# A helical minibinder against an actinomycete DUF4259 protein

The starting design was a helical minibinder of 92 residues that rested its first and third helices against the target, a DUF4259 domain-containing protein from Actinomycetes.

Target sequence: MGAWGSGPFENDGAGDLIASIGHGDFTFESAEWAFEDDYLEVDGGQIAVALLELVLIVRADRKRDPAVEELALDAFADALTSERLTWLIEMVERTIASTDSELFELWDEQGPEELAAWRIPVVDGLEDLRVLSV

Starting design: AERRRRREERRRARYARFFARLRRRLRAFAELYGSNDADVQDFVRALQAAFDEADEFFASGGGDSKERVRRIKRRLLRLFFRLYAYRRRRRR

On the binder's third helix, L77, F81 and Y84 lay against a largely nonpolar patch that included target M1, A3, W4, V42, L103, L106 and W107. Arginines and lysines from both helices paired with the surrounding acidic residues. All structures and binding effects described here came from computation rather than experiment.

Each trial made several replacements in the parent sequence, the best design up to that point. Replaced residues always belong to the binder.

1. The first trial combined R7->K, F81->Y and A85->V. R7 had no steady contact, F81 lay against target A3, L103, L106 and W107, and A85 met target Q110. The variant ranked better and became the parent sequence. Y81 kept the ring's packing and added a hydrogen bond to target Q46, V85 also reached target E114, and K7 paired with target E36. Any of these additions may have helped.

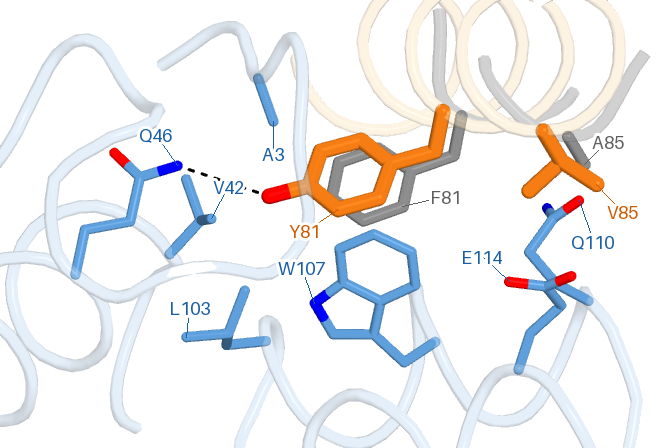
F81->Y and A85->V near target Q46, W107, Q110 and E114, with old side chains gray, new ones orange and target residues blue. Each close-up shows one of several predicted models, with close polar atoms joined by dashes; the text goes by what most predictions agree on, which may be fewer bonds.

2. F57->V, R82->G and Y84->Q came next. F57, on the second helix, had no steady contact, R82 grazed target Q110, and Y84 packed against target W4, G5 and W107. The modelled interaction got weaker, and the variant was dropped. Q84 only brushed target A3 and W4, but lost aromatic packing was just one possible cause, since the smaller V57 or flexible G82 could have loosened the binder's fold.

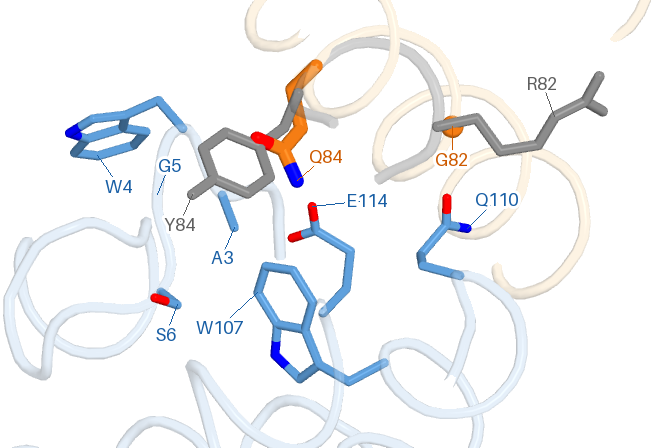
Y84->Q and R82->G beside target W4, G5, W107 and Q110.

3. R21->N, L77->E and R78->Y altered both contacting helices. R21 had touched target M1 and D12 and paired with D16, L77 had packed against target M1, V42 and L106, and R78 had paired with target E109. The variant ranked far worse and had no reliable placement. A carboxylate in a nonpolar site, together with lost positive charges, probably suited this acidic target poorly.

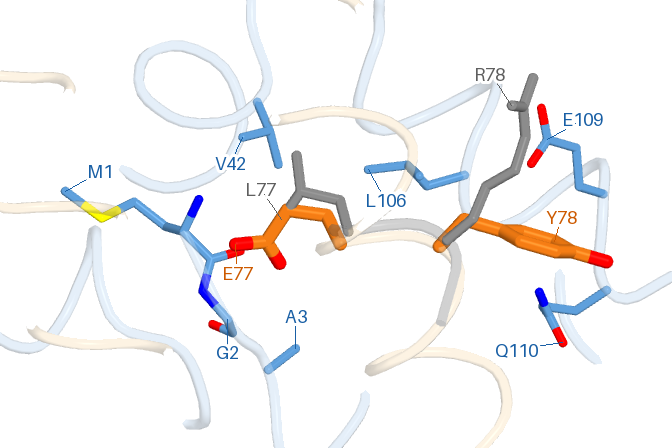
L77->E and R78->Y near target M1, V42, L106 and E109, with the variant laid onto the parent's pose.

4. Y84->Q returned, now with R25->Q and A50->V. Besides the packing of Y84, the parent had R25 against target W4 and paired with D12, while A50 made no steady contact. The set was predicted to improve binding and was carried forward. Q25 hydrogen-bonded to target D12, which also gained a salt bridge from binder R21, and binder F80 met target G2. Q84 again made only light contact, so the tyrosine appeared dispensable.

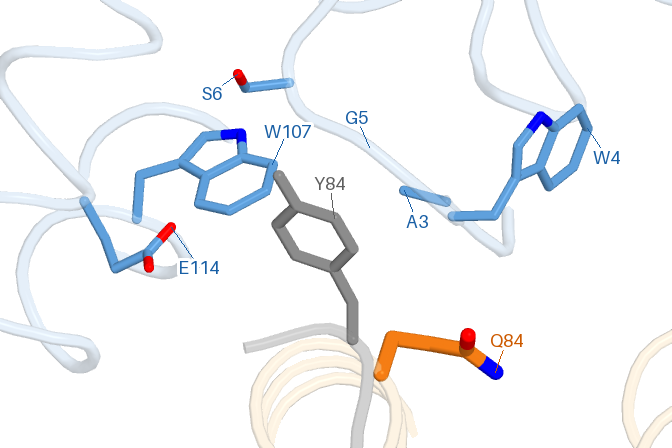
Y84->Q beside target A3, W4, G5 and W107.

5. L22->Q, F80->I and R92->Q replaced a leucine that grazed target G2, a ring that packed on it, and a terminal arginine that brushed target E114. The modelled interaction got stronger, making this the new parent sequence. Q22 hydrogen-bonded to target D12, I80 lightly touched target G2 and A3, and Q92 had no steady partner. Binder Q84 now packed on target A3 and bonded to the G5 backbone, perhaps because the smaller I80 allowed a closer fit.

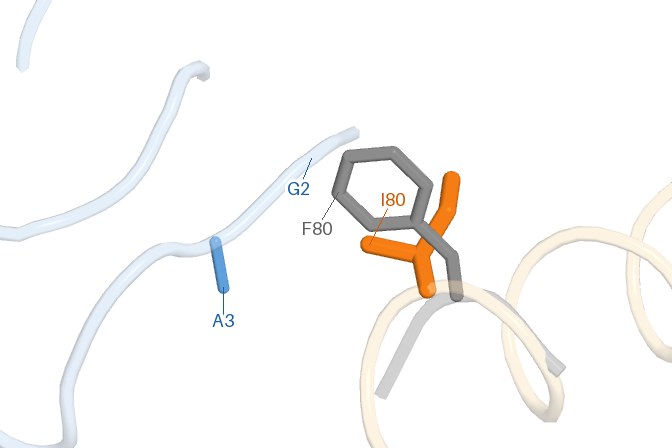
F80->I next to target G2 and A3.

6. R11->K, R17->Y and V44->I changed positions with no steady target contact. The ranking was essentially unchanged, and the parent sequence stayed. K11 paired with target D37, and Y17 grazed target D16. Binder Q22 and Q25 gained backbone hydrogen bonds at the target's N-terminus, while binder F18 and L77 lost their packing on target M1. Gains and losses may have cancelled.

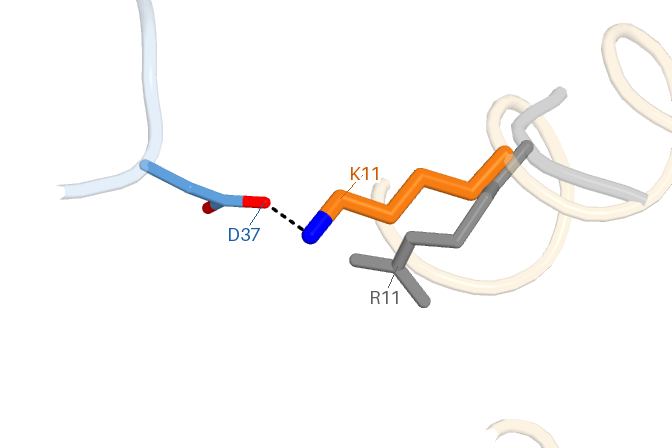
R11->K near target D37.

7. This trial made F18->Y, R74->P and R89->K. F18 had rested on target M1, and R89 had paired with target E114. R74 had hydrogen-bonded to target Y39, packed on E102 and formed salt bridges with E105 and E109. The changes were predicted to diminish binding sharply. The binder shifted, and all the new side chains made only glancing contact. Proline, which lacks the backbone NH needed within a helix, was the likeliest cause.

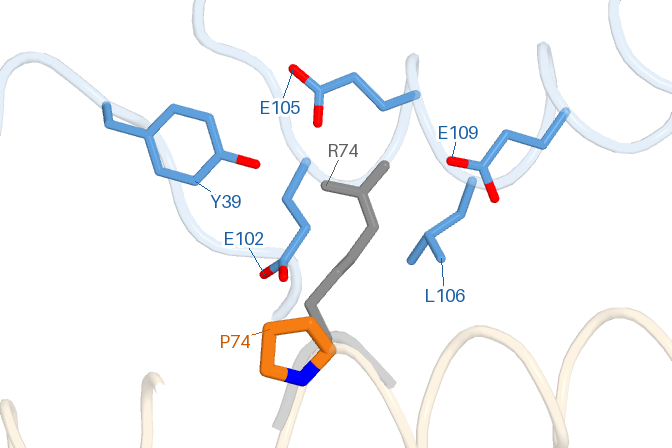
R74->P facing target Y39, E102, E105 and E109.

8. R23->K and A46->G altered residues without steady contacts, while R82->G removed a side chain that brushed target Q110. The variant ranked about level and was not kept. Its contacts were essentially unchanged. With both G82 and Q84 tolerated elsewhere, F57->V became the main suspect in trial 2, though it was never tested alone.

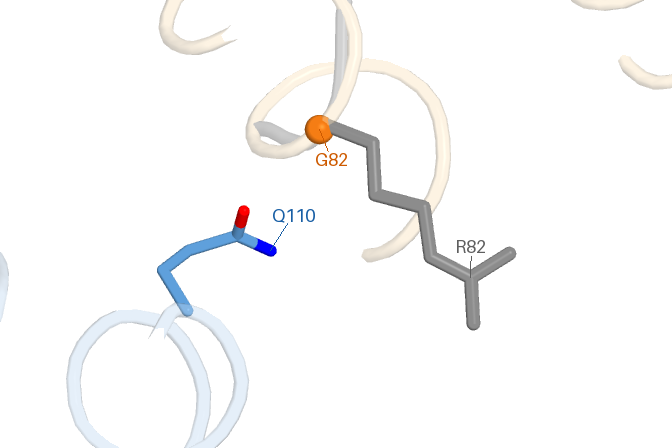
R82->G near target Q110.

9. Y81->E, R88->L and R89->A replaced the ring lying among target A3, Q46, L103, L106 and W107, along with the arginines paired with target E114. Predicted binding was severely impaired, and no dependable pose emerged. Glutamate probably could not substitute for a ring in a nonpolar pocket, and neither L88 nor A89 could offer a salt bridge.

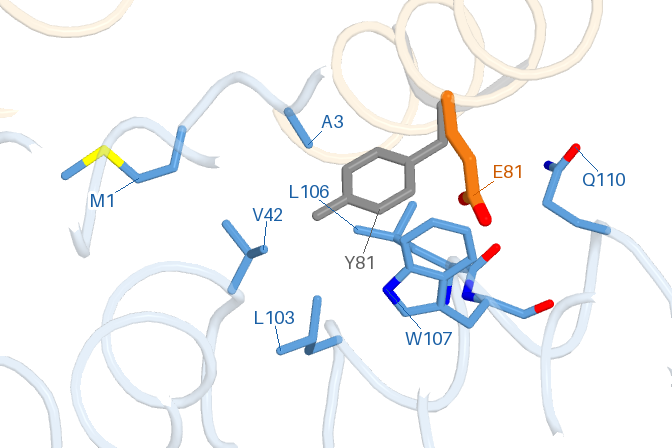
Y81->E among target A3, L103, L106 and W107, with the variant laid onto the parent's pose.

10. Y15->L, R74->Q and Y81->I followed. Y15 had packed on and hydrogen-bonded to target E41, R74 had engaged target Y39, E102, E105 and E109, and Y81 had filled the pocket by target L103. The modelled interaction got much weaker. In a shifted pose, L15 had no steady contact and Q74 held only target E102. I81 touched target L106, W107 and Q110 but missed A3, Q46 and L103, suggesting that a nonpolar side chain also needed a ring's reach.

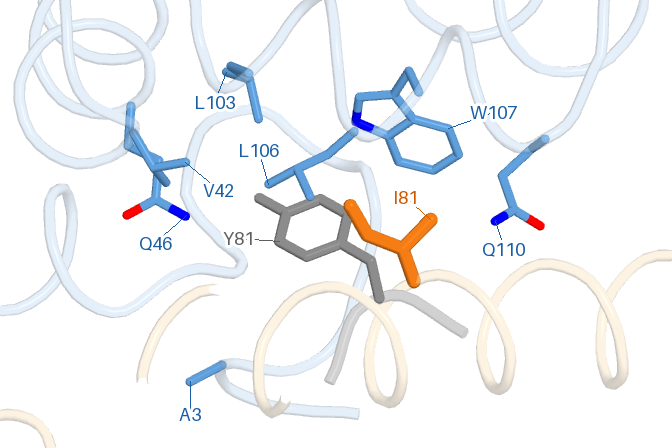
Y81->I near target A3, Q46, L103, L106 and W107.

11. R14->Q, L77->R and R88->F were tried together. R14 had lain on target W33, L77 against target M1, V42 and L106, and R88 had paired with target E114. This combination ranked far below the parent sequence and could not be placed with confidence. Taken with trial 3, it suggested that position 77 accepted neither charge, although the accompanying replacements could also have contributed.

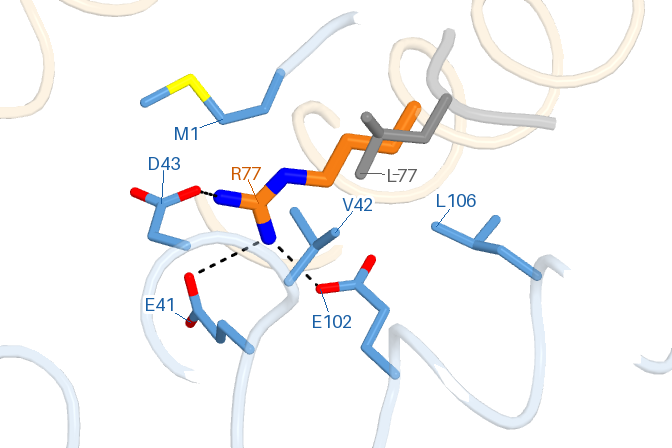
L77->R near target M1, V42, D43 and L106.

12. K73->L, R74->T and R78->W replaced a cluster of basic residues. K73 had paired with target E41 and D43, R74 with target E105 and E109, and R78 with target E109. The set was predicted to impair binding greatly, leaving the pose uncertain. Removing so much positive charge probably left this acidic surface poorly matched, and threonine is also a weak helix former.

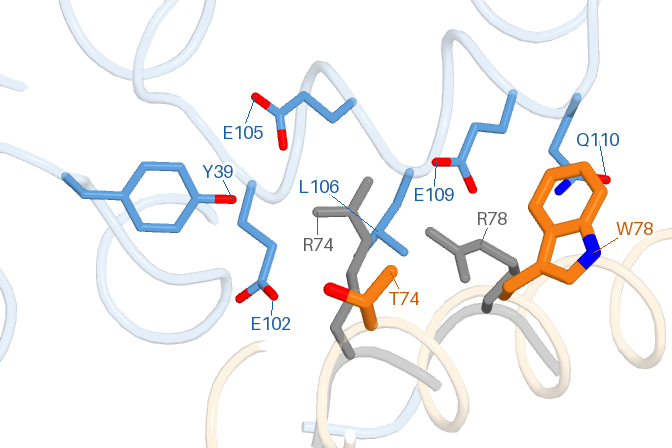
R74->T and R78->W near target E102, E105 and E109, with the variant laid onto the parent's pose.

13. F18->Y, R74->H and R78->L removed the ring resting on target M1 in favor of its hydroxylated form and replaced the arginines paired with target E109. The modelled interaction held roughly steady, and the parent sequence was retained. Y18 grazed target D43. H74 hydrogen-bonded to target E102 and packed on L106, while L78 lay against target L106 and E109. New packing apparently offset the lost salt bridges, so neither arginine was indispensable.

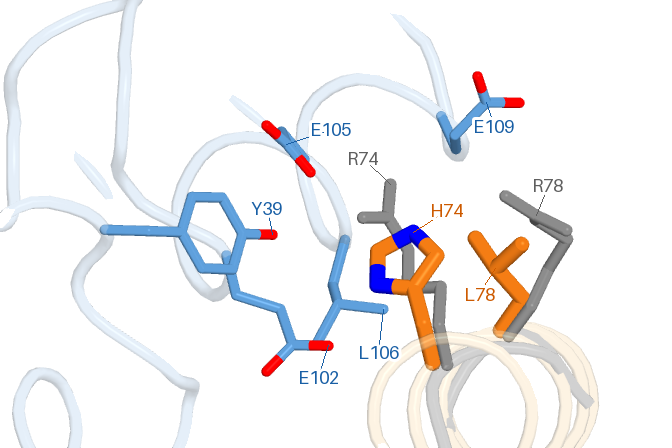
R74->H and R78->L beside target E102, L106 and E109.

14. Before R14->I, V85->W and R88->Y, R14 had packed on target W33, V85 on target Q110 and E114, and R88 had paired with target E114. The variant ranked much worse. I14 still met target W33, but W85 kept only target E114 and Y88 had no steady partner. The lost salt bridge or the bulk of tryptophan may have been responsible.

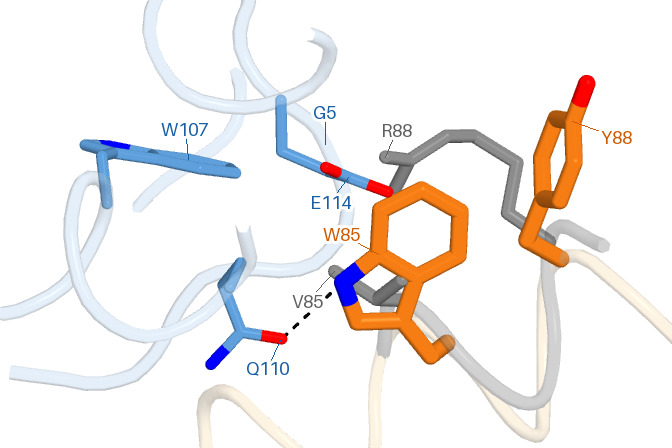
V85->W and R88->Y near target W107, Q110 and E114.

15. Y15->L, K66->A and K73->Y replaced residues that had engaged target E41, target D37, and target E41 and D43, respectively. Predicted binding diminished greatly. L15 and A66 had no steady contacts, and Y73 bonded to the backbone of target M1. Binder K7, R11 and R14 took over the vacated acids, but other salt bridges were lost, and the rearrangement apparently did not compensate.

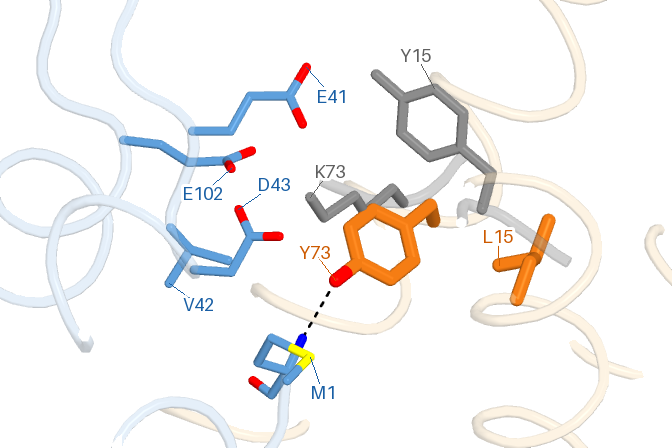
K73->Y and Y15->L near target M1, E41 and D43.

16. R14->D, R21->N and R88->S replaced arginines that had packed on target W33, paired with target D12 and D16, and paired with target E114, respectively. The modelled interaction became far weaker. None of the new side chains held a steady contact. They were probably too short, and the shift toward negative charge likely opposed the target's own.

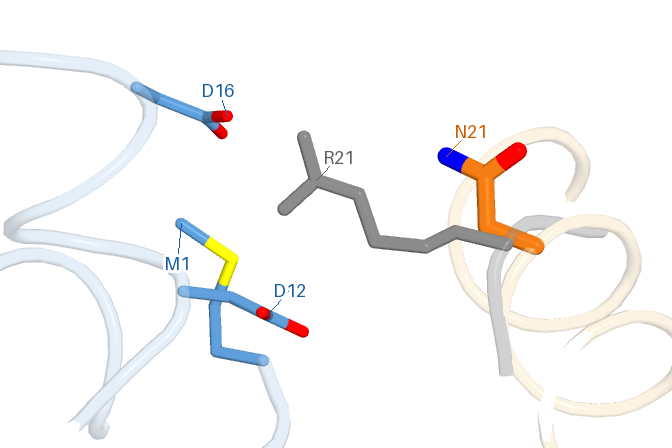
R21->N near target M1, D12 and D16.

The best design was that of trial 5, which ranked far better than the start and had a confidently predicted interface. It carried R7->K, L22->Q, R25->Q, A50->V, F80->I, F81->Y, Y84->Q, A85->V and R92->Q.

Final design: AERRRRKEERRRARYARFFARQRRQLRAFAELYGSNDADVQDFVRALQAVFDEADEFFASGGGDSKERVRRIKRRLLRLIYRLQVYRRRRRQ

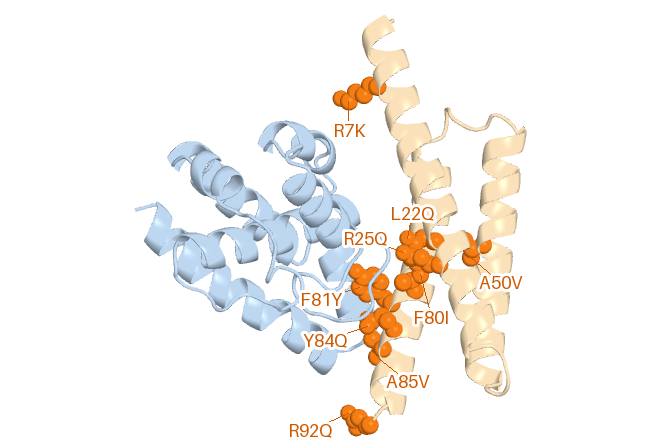
The final complex, with the target pale blue, the binder pale orange and side chains that differ from the start shown as orange spheres.

The predictions favored a nonpolar center on the binder's third helix, with leucine at 77 against target V42 and L106, and an aromatic ring at 81, where tyrosine also reached target Q46. Valine suited 85, and glutamines at 22, 25 and 84 supplied hydrogen bonds to target D12 and the G5 backbone. Around this center they favored long basic side chains: R21 for target D12 and D16, K66, R70 and K73 for target D37, E41 and D43, and R88 for target E114. Binder Y15 against target E41 also seemed worth keeping, whereas 74 and 78 could trade charge for packing.

Because replacements always came in groups, these preferences remained inferences. The predictions argued against charge at 77, losing the ring at 81, proline within the third helix, tryptophan at 85, and stripping positive charge from the rim without supplying contacts in its place.